The site addressed here, on a bacterial iron-containing alcohol dehydrogenase, poses a problem of mixed chemistry. Its helices and loops present hydrophobic side chains among charged groups and exposed backbone, so a partner must cover nonpolar surface without stranding polar atoms away from water. The starting binder is a helical minibinder of 67 residues.

Target sequence, possibly one domain of the enzyme: MPTGGDAQVREAMMLAATQADIAFSNSSVALVHGVSRPIGAHFHIAHGLSNAMLFPAVTAFSVHAAPGRYADCARALGAAAITDGDTAAADKLVDALGSLCRDLAVPTPHDYGIDQDEWNCLTPIMAEQALASGSPANNPVVPTADEILELYSRIYA

Starting binder: DDEEAARVVKQILESFLDFLLPSGLRRPGAVRKLVRLIRRVAEKFPNARFVDEMIDKLFDAADEDDD

Computed backbone of the complex, before any changes:
Amino acid sequence: MPTGGDAQVREAMMLAATQADIAFSNSSVALVHGVSRPIGAHFHIAHGLSNAMLFPAVTAFSVHAAPGRYADCARALGAAAITDGDTAAADKLVDALGSLCRDLAVPTPHDYGIDQDEWNCLTPIMAEQALASGSPANNPVVPTADEILELYSRIYA
Amino acid sequence: DDEEAARVVKQILESFLDFLLPSGLRRPGAVRKLVRLIRRVAEKFPNARFVDEMIDKLFDAADEDDD
Repeated sequence: MPTGGDAQVREAMMLAATQADIAFSNSSVALVHGVSRPIGAHFHIAHGLSNAMLFPAVTAFSVHAAPGRYADCARALGAAAITDGDTAAADKLVDALGSLCRDLAVPTPHDYGIDQDEWNCLTPIMAEQALASGSPANNPVVPTADEILELYSRIYA
Repeated sequence: DDEEAARVVKQILESFLDFLLPSGLRRPGAVRKLVRLIRRVAEKFPNARFVDEMIDKLFDAADEDDD
């Protein structure tokens, strides 16, 4: 214990841990942000749009590493019943994110008008940029560059 | 873990909110669906005050659209 029992210091440590926990607890979202930033930089896509494009695929990539955590998210969104097992609930989260993208008419990079050859040309550099950001290292499964390339290929549609 | 789930769900909802708000007045059905999802989260996590703020922003956009 770094304190002599001071409640004020303990509260400050708990608040700092919550702030650090936001960075770590957003590990599945940290990968989304990490792979999202190069999309915005190269194609001038708003950050919220590129995140939305990525959420179903990045979540699908990540759920097997932390099915209980993603199941909690699924139940919190109402995508899964409290009685669903963790694996079923986590799968329902991925389905719900896909459905939300469809319901909100979130375009794929293809629908947005990004040329396929340009996308394929830039995604190797983008995968390196995403890894260099450090955000993918916080994901429950740390992707390789090839896995990030596959994520970019999957969302192109 | 309820606190972790709330933080992840918050980031999900914020991303879709950021996407939707610039065009939300043109998509009243999409806005209503997102509002419904945000309300469900707010009911499950009463200490998630950021969710109340998101609901207020979306309601303002939806009310303009519901003439």

Every structure and every effect on binding below is computed, not measured. Each round mutates the current lead, initially the starting binder, and mutated positions always belong to the binder.

## Round 1: D1Y and L13F

The prediction for D to Y at position 1 with L to F at position 13 is a setback. Position 1 loses a backbone hydrogen bond to target D72, and the tyrosine finds no lasting partner. F13 rests against target L77, which leucine only grazed, but binder E4 and V9 lose packing against target R69 and C73, respectively. Neither mutation is kept.

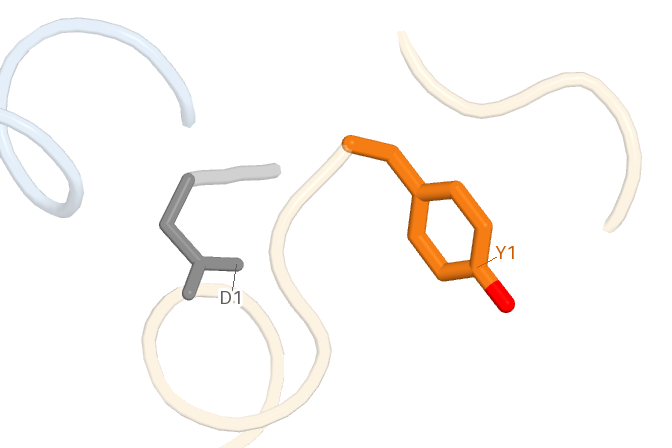
D1Y, with the old binder laid onto the new pose, the old side chain gray and the new orange; target residues, blue in other close-ups, are too distant to appear. Each close-up shows one of several predicted models, with close polar atoms joined by dashes; a bond that most other predictions lack is treated as absent in the text.

## Round 2: S15P and R27K

It would seem that S to P at position 15 with R to K at position 27 leaves predicted affinity lower. Proline stays against target F55 but gives up serine's hydrogen bond to target N51, and may also strain the first helix. K27 contacts target A105 in place of arginine's hydrogen bond to the target L104 backbone. Either mutation could be responsible, and both are dropped.

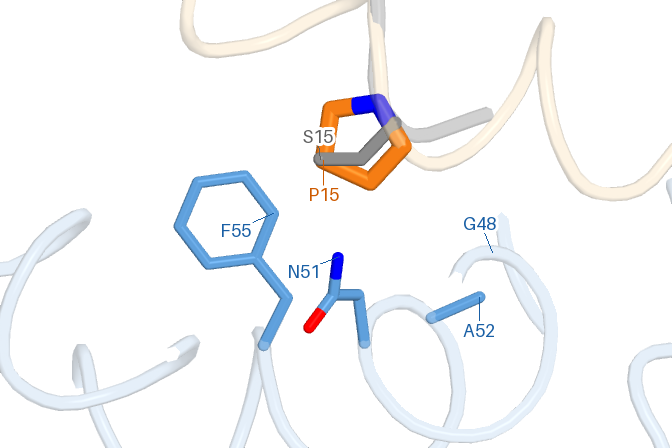
S15P beside target G48, N51, A52 and F55.

## Round 3: F19M and K33Y

F to M at position 19 with K to Y at position 33 seems to hurt modelled binding severely. In the current lead, F19 lies against target L49 and the stretch from L104 to P107, while K33 forms a salt bridge with target D103. The variant cannot be placed reliably, so its contacts are unknown. Losing the ring, the charge or both may explain the result, and the lead stands.

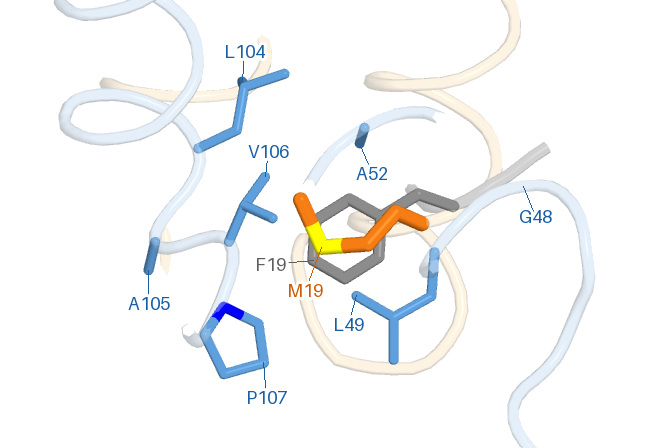
F19M laid onto the earlier pose, near target L49, L104, V106 and P107.

## Round 4: E4D and F16T

In this model, E to D at position 4 with F to T at position 16 appears to leave the binder far worse at binding. F16 had occupied a hydrophobic pocket of target A52, L100, C101, L104 and V106, and E4 had paired with target R69. No dependable pose emerges. Threonine is probably too small and polar for the pocket, and aspartate has a shorter reach than glutamate. The pair is discarded.

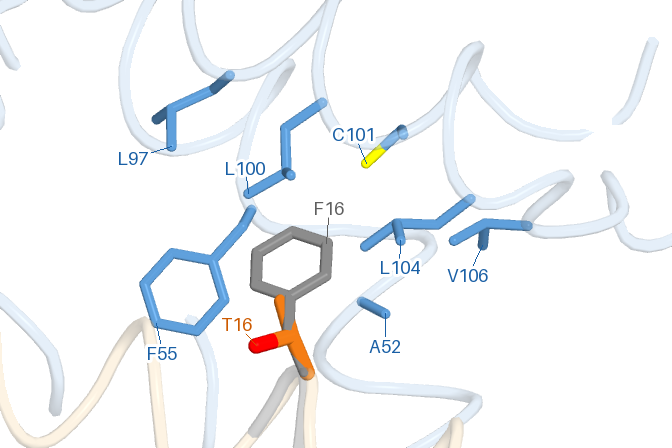
F16T among target A52, L100, C101, L104 and V106.

## Round 5: A5K and F19E

If we introduce A to K at position 5 and F to E at position 19, we expect much looser binding. Again the binder's placement is uncertain. Lysine needs more room than alanine occupied against target D72 and C73, and glutamate would put a charge on the nonpolar patch around target L49 and V106. Both are plausible costs, and the starting binder remains the lead.

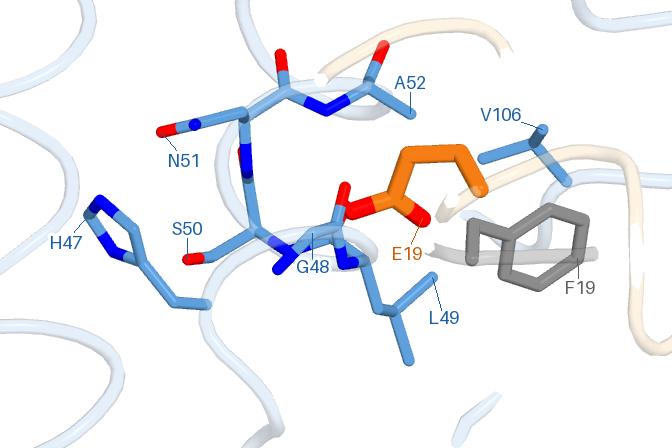
F19E laid onto the earlier pose, near target G48, L49, A52 and V106.

## Round 6: V8I and F19Y

For V to I at position 8 with F to Y at position 19, the computed result is an improvement. Valine reached only target C73, whereas isoleucine also meets target V29, R69 and Y70. Tyrosine retains most of the ring's packing and adds hydrogen bonds to the backbone of target L104 and A105. Fuller packing and satisfied backbone groups may both contribute, even though binder E4 loses its salt bridge. This variant becomes the current lead.

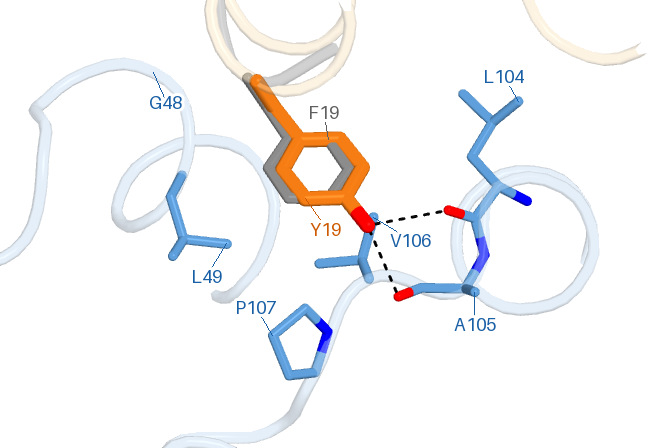
F19Y with target L49, L104, A105, V106 and P107.

## Round 7: V31I and K33R

It would seem that V to I at position 31 with K to R at position 33 leaves predicted affinity about where it was. Position 31 has no persistent target contact in either form. Arginine preserves the salt bridge to target D103 and lies against target L100 and L104 in a shifted pose. Either positive residue appears acceptable, and the lead is unchanged.

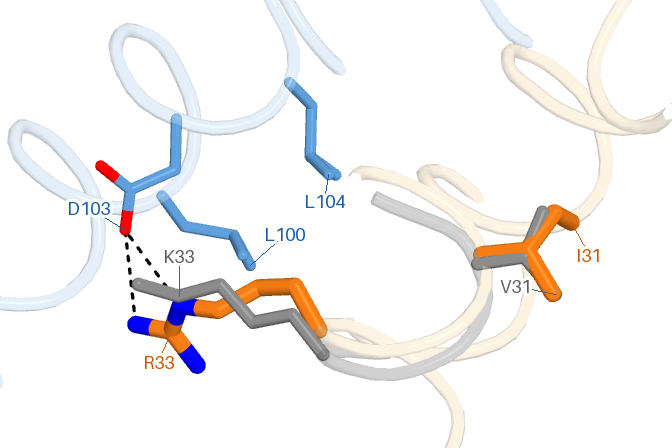
K33R and V31I with target L100, D103 and L104.

## Round 8: L20V and E53A

L to V at position 20 with E to A at position 53 seems to hurt predicted binding. V20 gains contact with target L104, position 53 stays off the interface, and binder Q11 loses packing against target F55. These contacts do not clearly explain the decline. Neither mutation is carried forward.

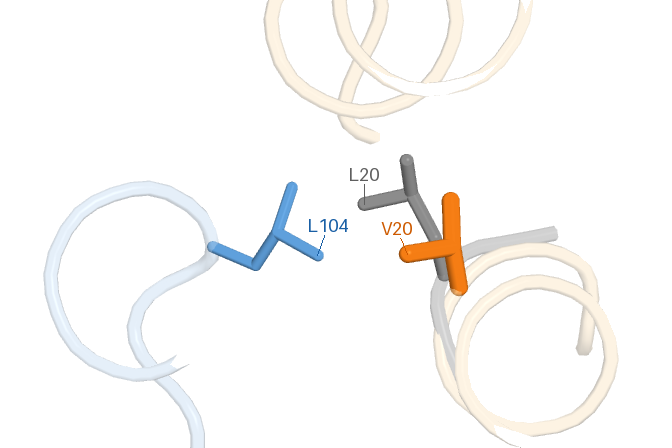
L20V beside target L104.

## Round 9: R40S and D66N

In this model, R to S at position 40 with D to N at position 66 leaves the binder no better or worse at binding. Arginine's packing against target L77 and G78 gives way to a serine hydrogen bond to the target A76 backbone, perhaps an even exchange. Position 66 engages the target in neither form. The current lead is retained.

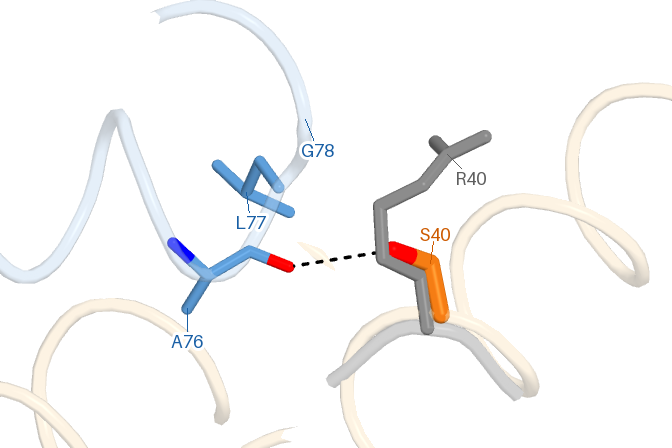
R40S with target A76, L77 and G78.

## Round 10: F16Y and R27V

With F to Y at position 16 and R to V at position 27, looser binding is predicted. Y16 contacts the same pocket residues as phenylalanine, but its hydroxyl gains no hydrogen bond to the target and may be costly to bury. Valine only brushes target L104, to which arginine offered both packing and a backbone hydrogen bond. The effects cannot be separated, and both mutations are dropped.

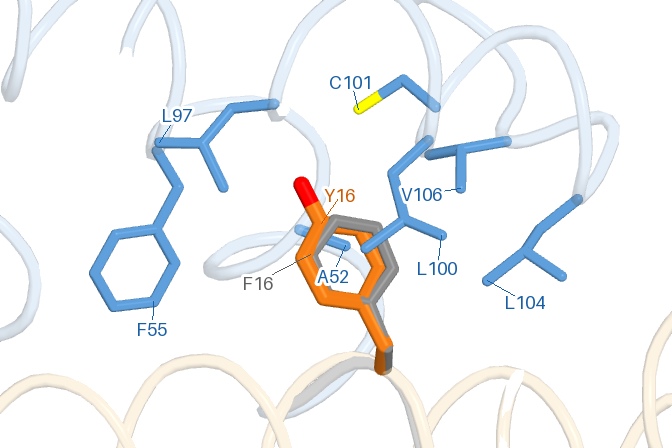
F16Y among target A52, L100, C101, L104 and V106.

## Round 11: A5I and R27Q

The prediction for A to I at position 5 with R to Q at position 27 is a setback. Isoleucine extends contact from target D72 to R69 and C73, but glutamine loses arginine's hold on target L104. Binder E4 regains its salt bridge while losing a hydrogen bond to target S28, and binder I8 leaves target V29. The gains apparently fail to offset the losses, so the lead stands.

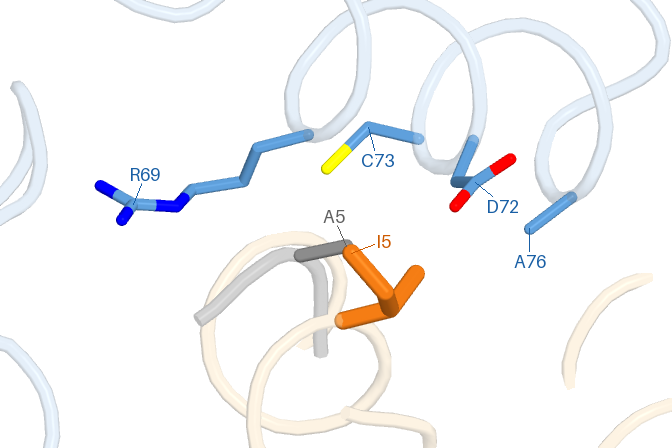
A5I beside target R69, D72, C73 and A76.

## Round 12: I8L and L37I

It would seem that I to L at position 8 with L to I at position 37 leaves computed affinity essentially unchanged. L8 keeps target V29, Y70 and C73 and exchanges target R69 for S28, suggesting that either isomer fits. I37 makes only glancing contact with target L100, where leucine sat more closely. The pair is not adopted.

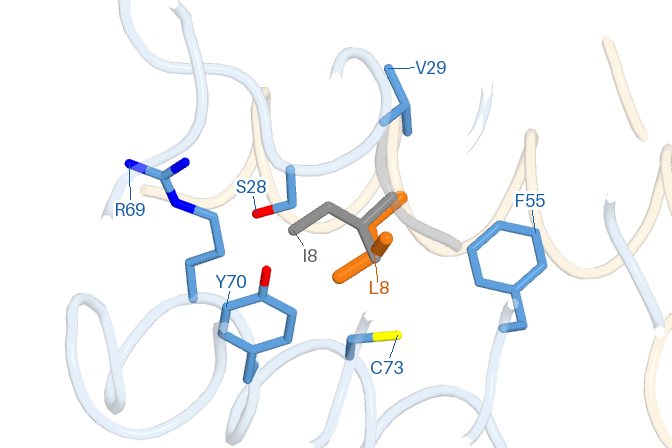
I8L with target S28, V29, R69, Y70 and C73.

## Round 13: A30G and F45L

A to G at position 30 with F to L at position 45 seems to hurt modelled binding greatly. Position 30 remains at the fringe of target L104, while position 45 loses contact with target A76. The pose shifts, and binder I8 parts from target V29 and Y70. The small local losses hardly account for so large a decline, which might instead reflect altered packing within the binder. The lead is unchanged.

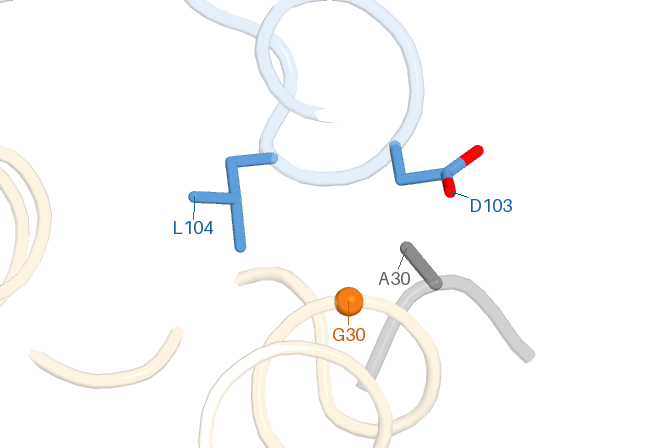
A30G near target D103 and L104.

## Round 14: A5V and L37M

In this model, A to V at position 5 with L to M at position 37 appears to leave the binder better at binding. Valine adds target C73 to the existing D72 contact, whereas methionine only skims target L77 and L100. Binder L13, L20 and R27 gain packing against target L77, L104 and A105, respectively. R27 loses its hydrogen bond and binder F45 its contact with target A76, so neither interaction seems essential. Broader nonpolar contact may explain the gain, and both mutations enter the current lead.

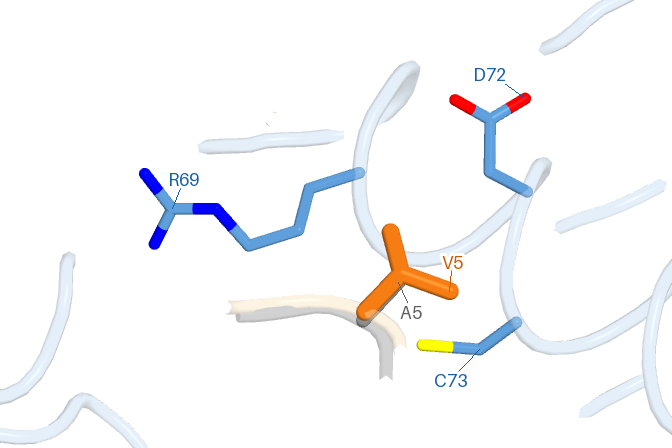
A5V beside target R69, D72 and C73.

## Round 15: I12W and S15E

If we introduce I to W at position 12 and S to E at position 15, we expect far looser binding. Isoleucine had fitted against target F55 and L97. Tryptophan loses L97 but reaches widely, including a hydrogen bond to target S28, while E15 keeps the bond to target N51 and adds one to target H33. However, the pose moves and binder F16 loses target A52 and V106. The larger side chains may win their contacts by displacing an existing fit, and neither is kept.

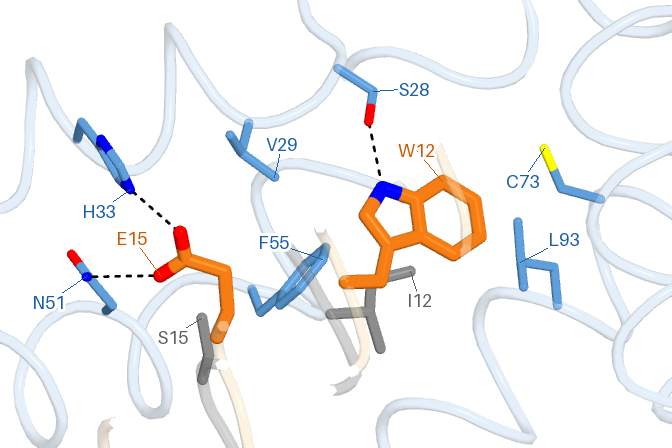
I12W and S15E with target S28, H33, N51, F55, C73 and L93.

## Round 16: A30G and R40S

For A to G at position 30 with R to S at position 40, the computed result is an improvement. Where arginine rested on target G78, serine hydrogen bonds to the backbone of target A76 and G78 and contacts L77. Glycine gives up close contact with target D103 and L104, yet binder K33, L34 and M37 all settle against target L100. Smaller side chains may let the second helix sit closer. Each mutation appeared earlier in a pair that brought no gain, so context seems to matter, and glycine alone is unlikely to explain round 13. Both join the current lead.

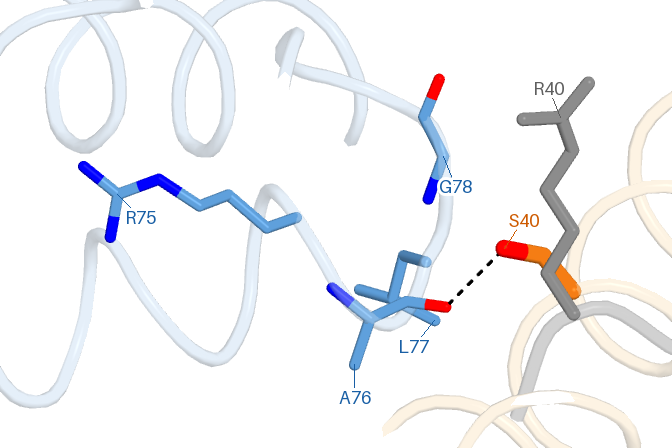
R40S with target R75, A76, L77 and G78.

## Round 17: R7Y and P22E

It would seem that R to Y at position 7 with P to E at position 22 leaves predicted affinity about level. Tyrosine stays against target F24 but lacks arginine's hydrogen bond to its backbone. E22 comes just within reach of target A46, G48 and L49, where proline had no stable contact. Both positions appear tolerant, and the lead is retained.

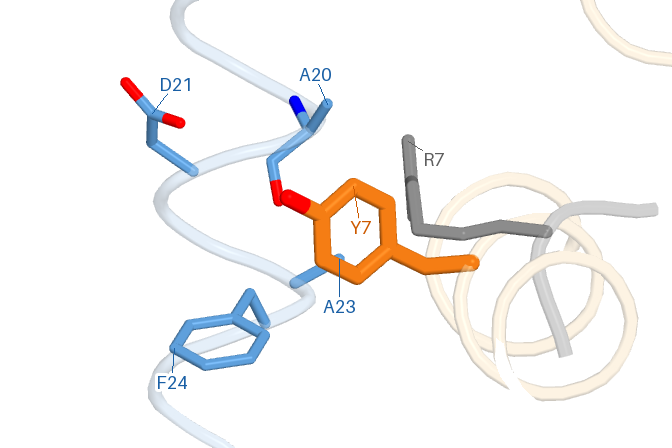
R7Y near target A20, D21, A23 and F24.

## Round 18: I12M and L13Q

I to M at position 12 with L to Q at position 13 seems to hurt predicted binding. Methionine keeps target F55 and L97 and adds L93, while glutamine still touches target L77. The contacts alone do not explain the result, although methionine's flexibility or a polar amide against leucine could be costly. Neither mutation is kept.

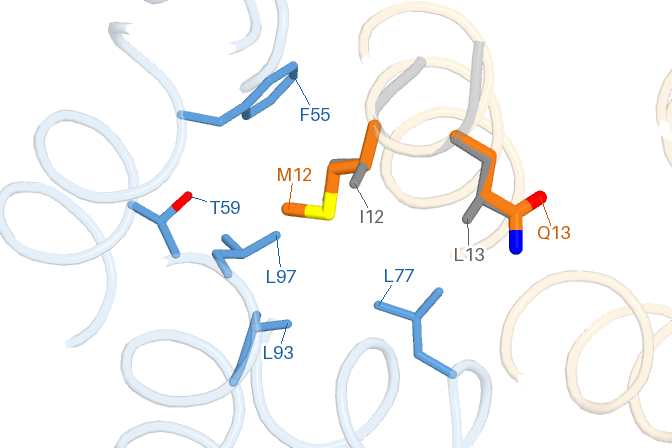
I12M and L13Q with target F55, L77, L93 and L97, the old binder laid onto the new pose.

## The resulting design and the target's preferences

The best design is the lead from round 16, which carries A5V, V8I, F19Y, A30G, L37M and R40S. It is predicted to bind far better than the starting binder, with a confidently modelled interface.

Final binder: DDEEVARIVKQILESFLDYLLPSGLRRPGGVRKLVRMIRSVAEKFPNARFVDEMIDKLFDAADEDDD

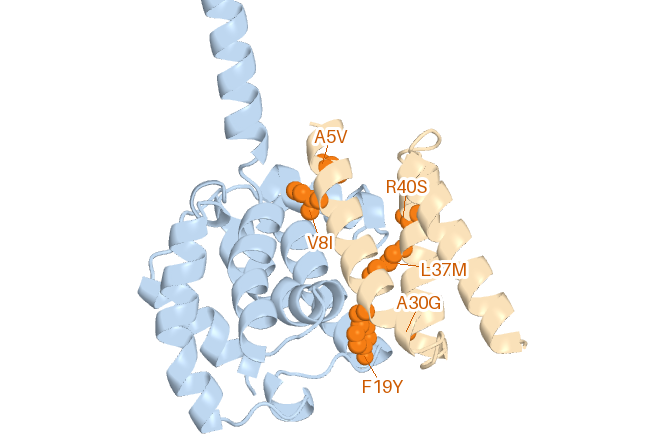
The final complex, with the target pale blue, the binder pale orange and side chains that differ from the start as orange spheres.

Because mutations came in pairs, preferences at single positions are inferences. The predictions favor a first helix with a continuous hydrophobic face: valine at position 5 against target D72 and C73, isoleucine or leucine at 8 near target V29, isoleucine at 12 against target F55 and L97, and leucine at 13 on target L77. They favor phenylalanine at 16, in the nonpolar pocket, and tyrosine at 19, where a hydroxyl can reach target backbone. Serine at 15 supplies a compact hydrogen bond to target N51.

Beyond that helix, the favored binder keeps arginine at 27 against target L104, a positive residue at 33 opposite target D103, and phenylalanine at 45. Methionine at 37 covers target L100 when accompanied by glycine at 30 and serine at 40. The predictions disfavor variants that remove the rings at 16 or 19, put polar groups at 13 or 16, replace R27, place proline at 15, or enlarge 12 and 15 together. Added contacts appear useful only when the rest of the interface stays seated.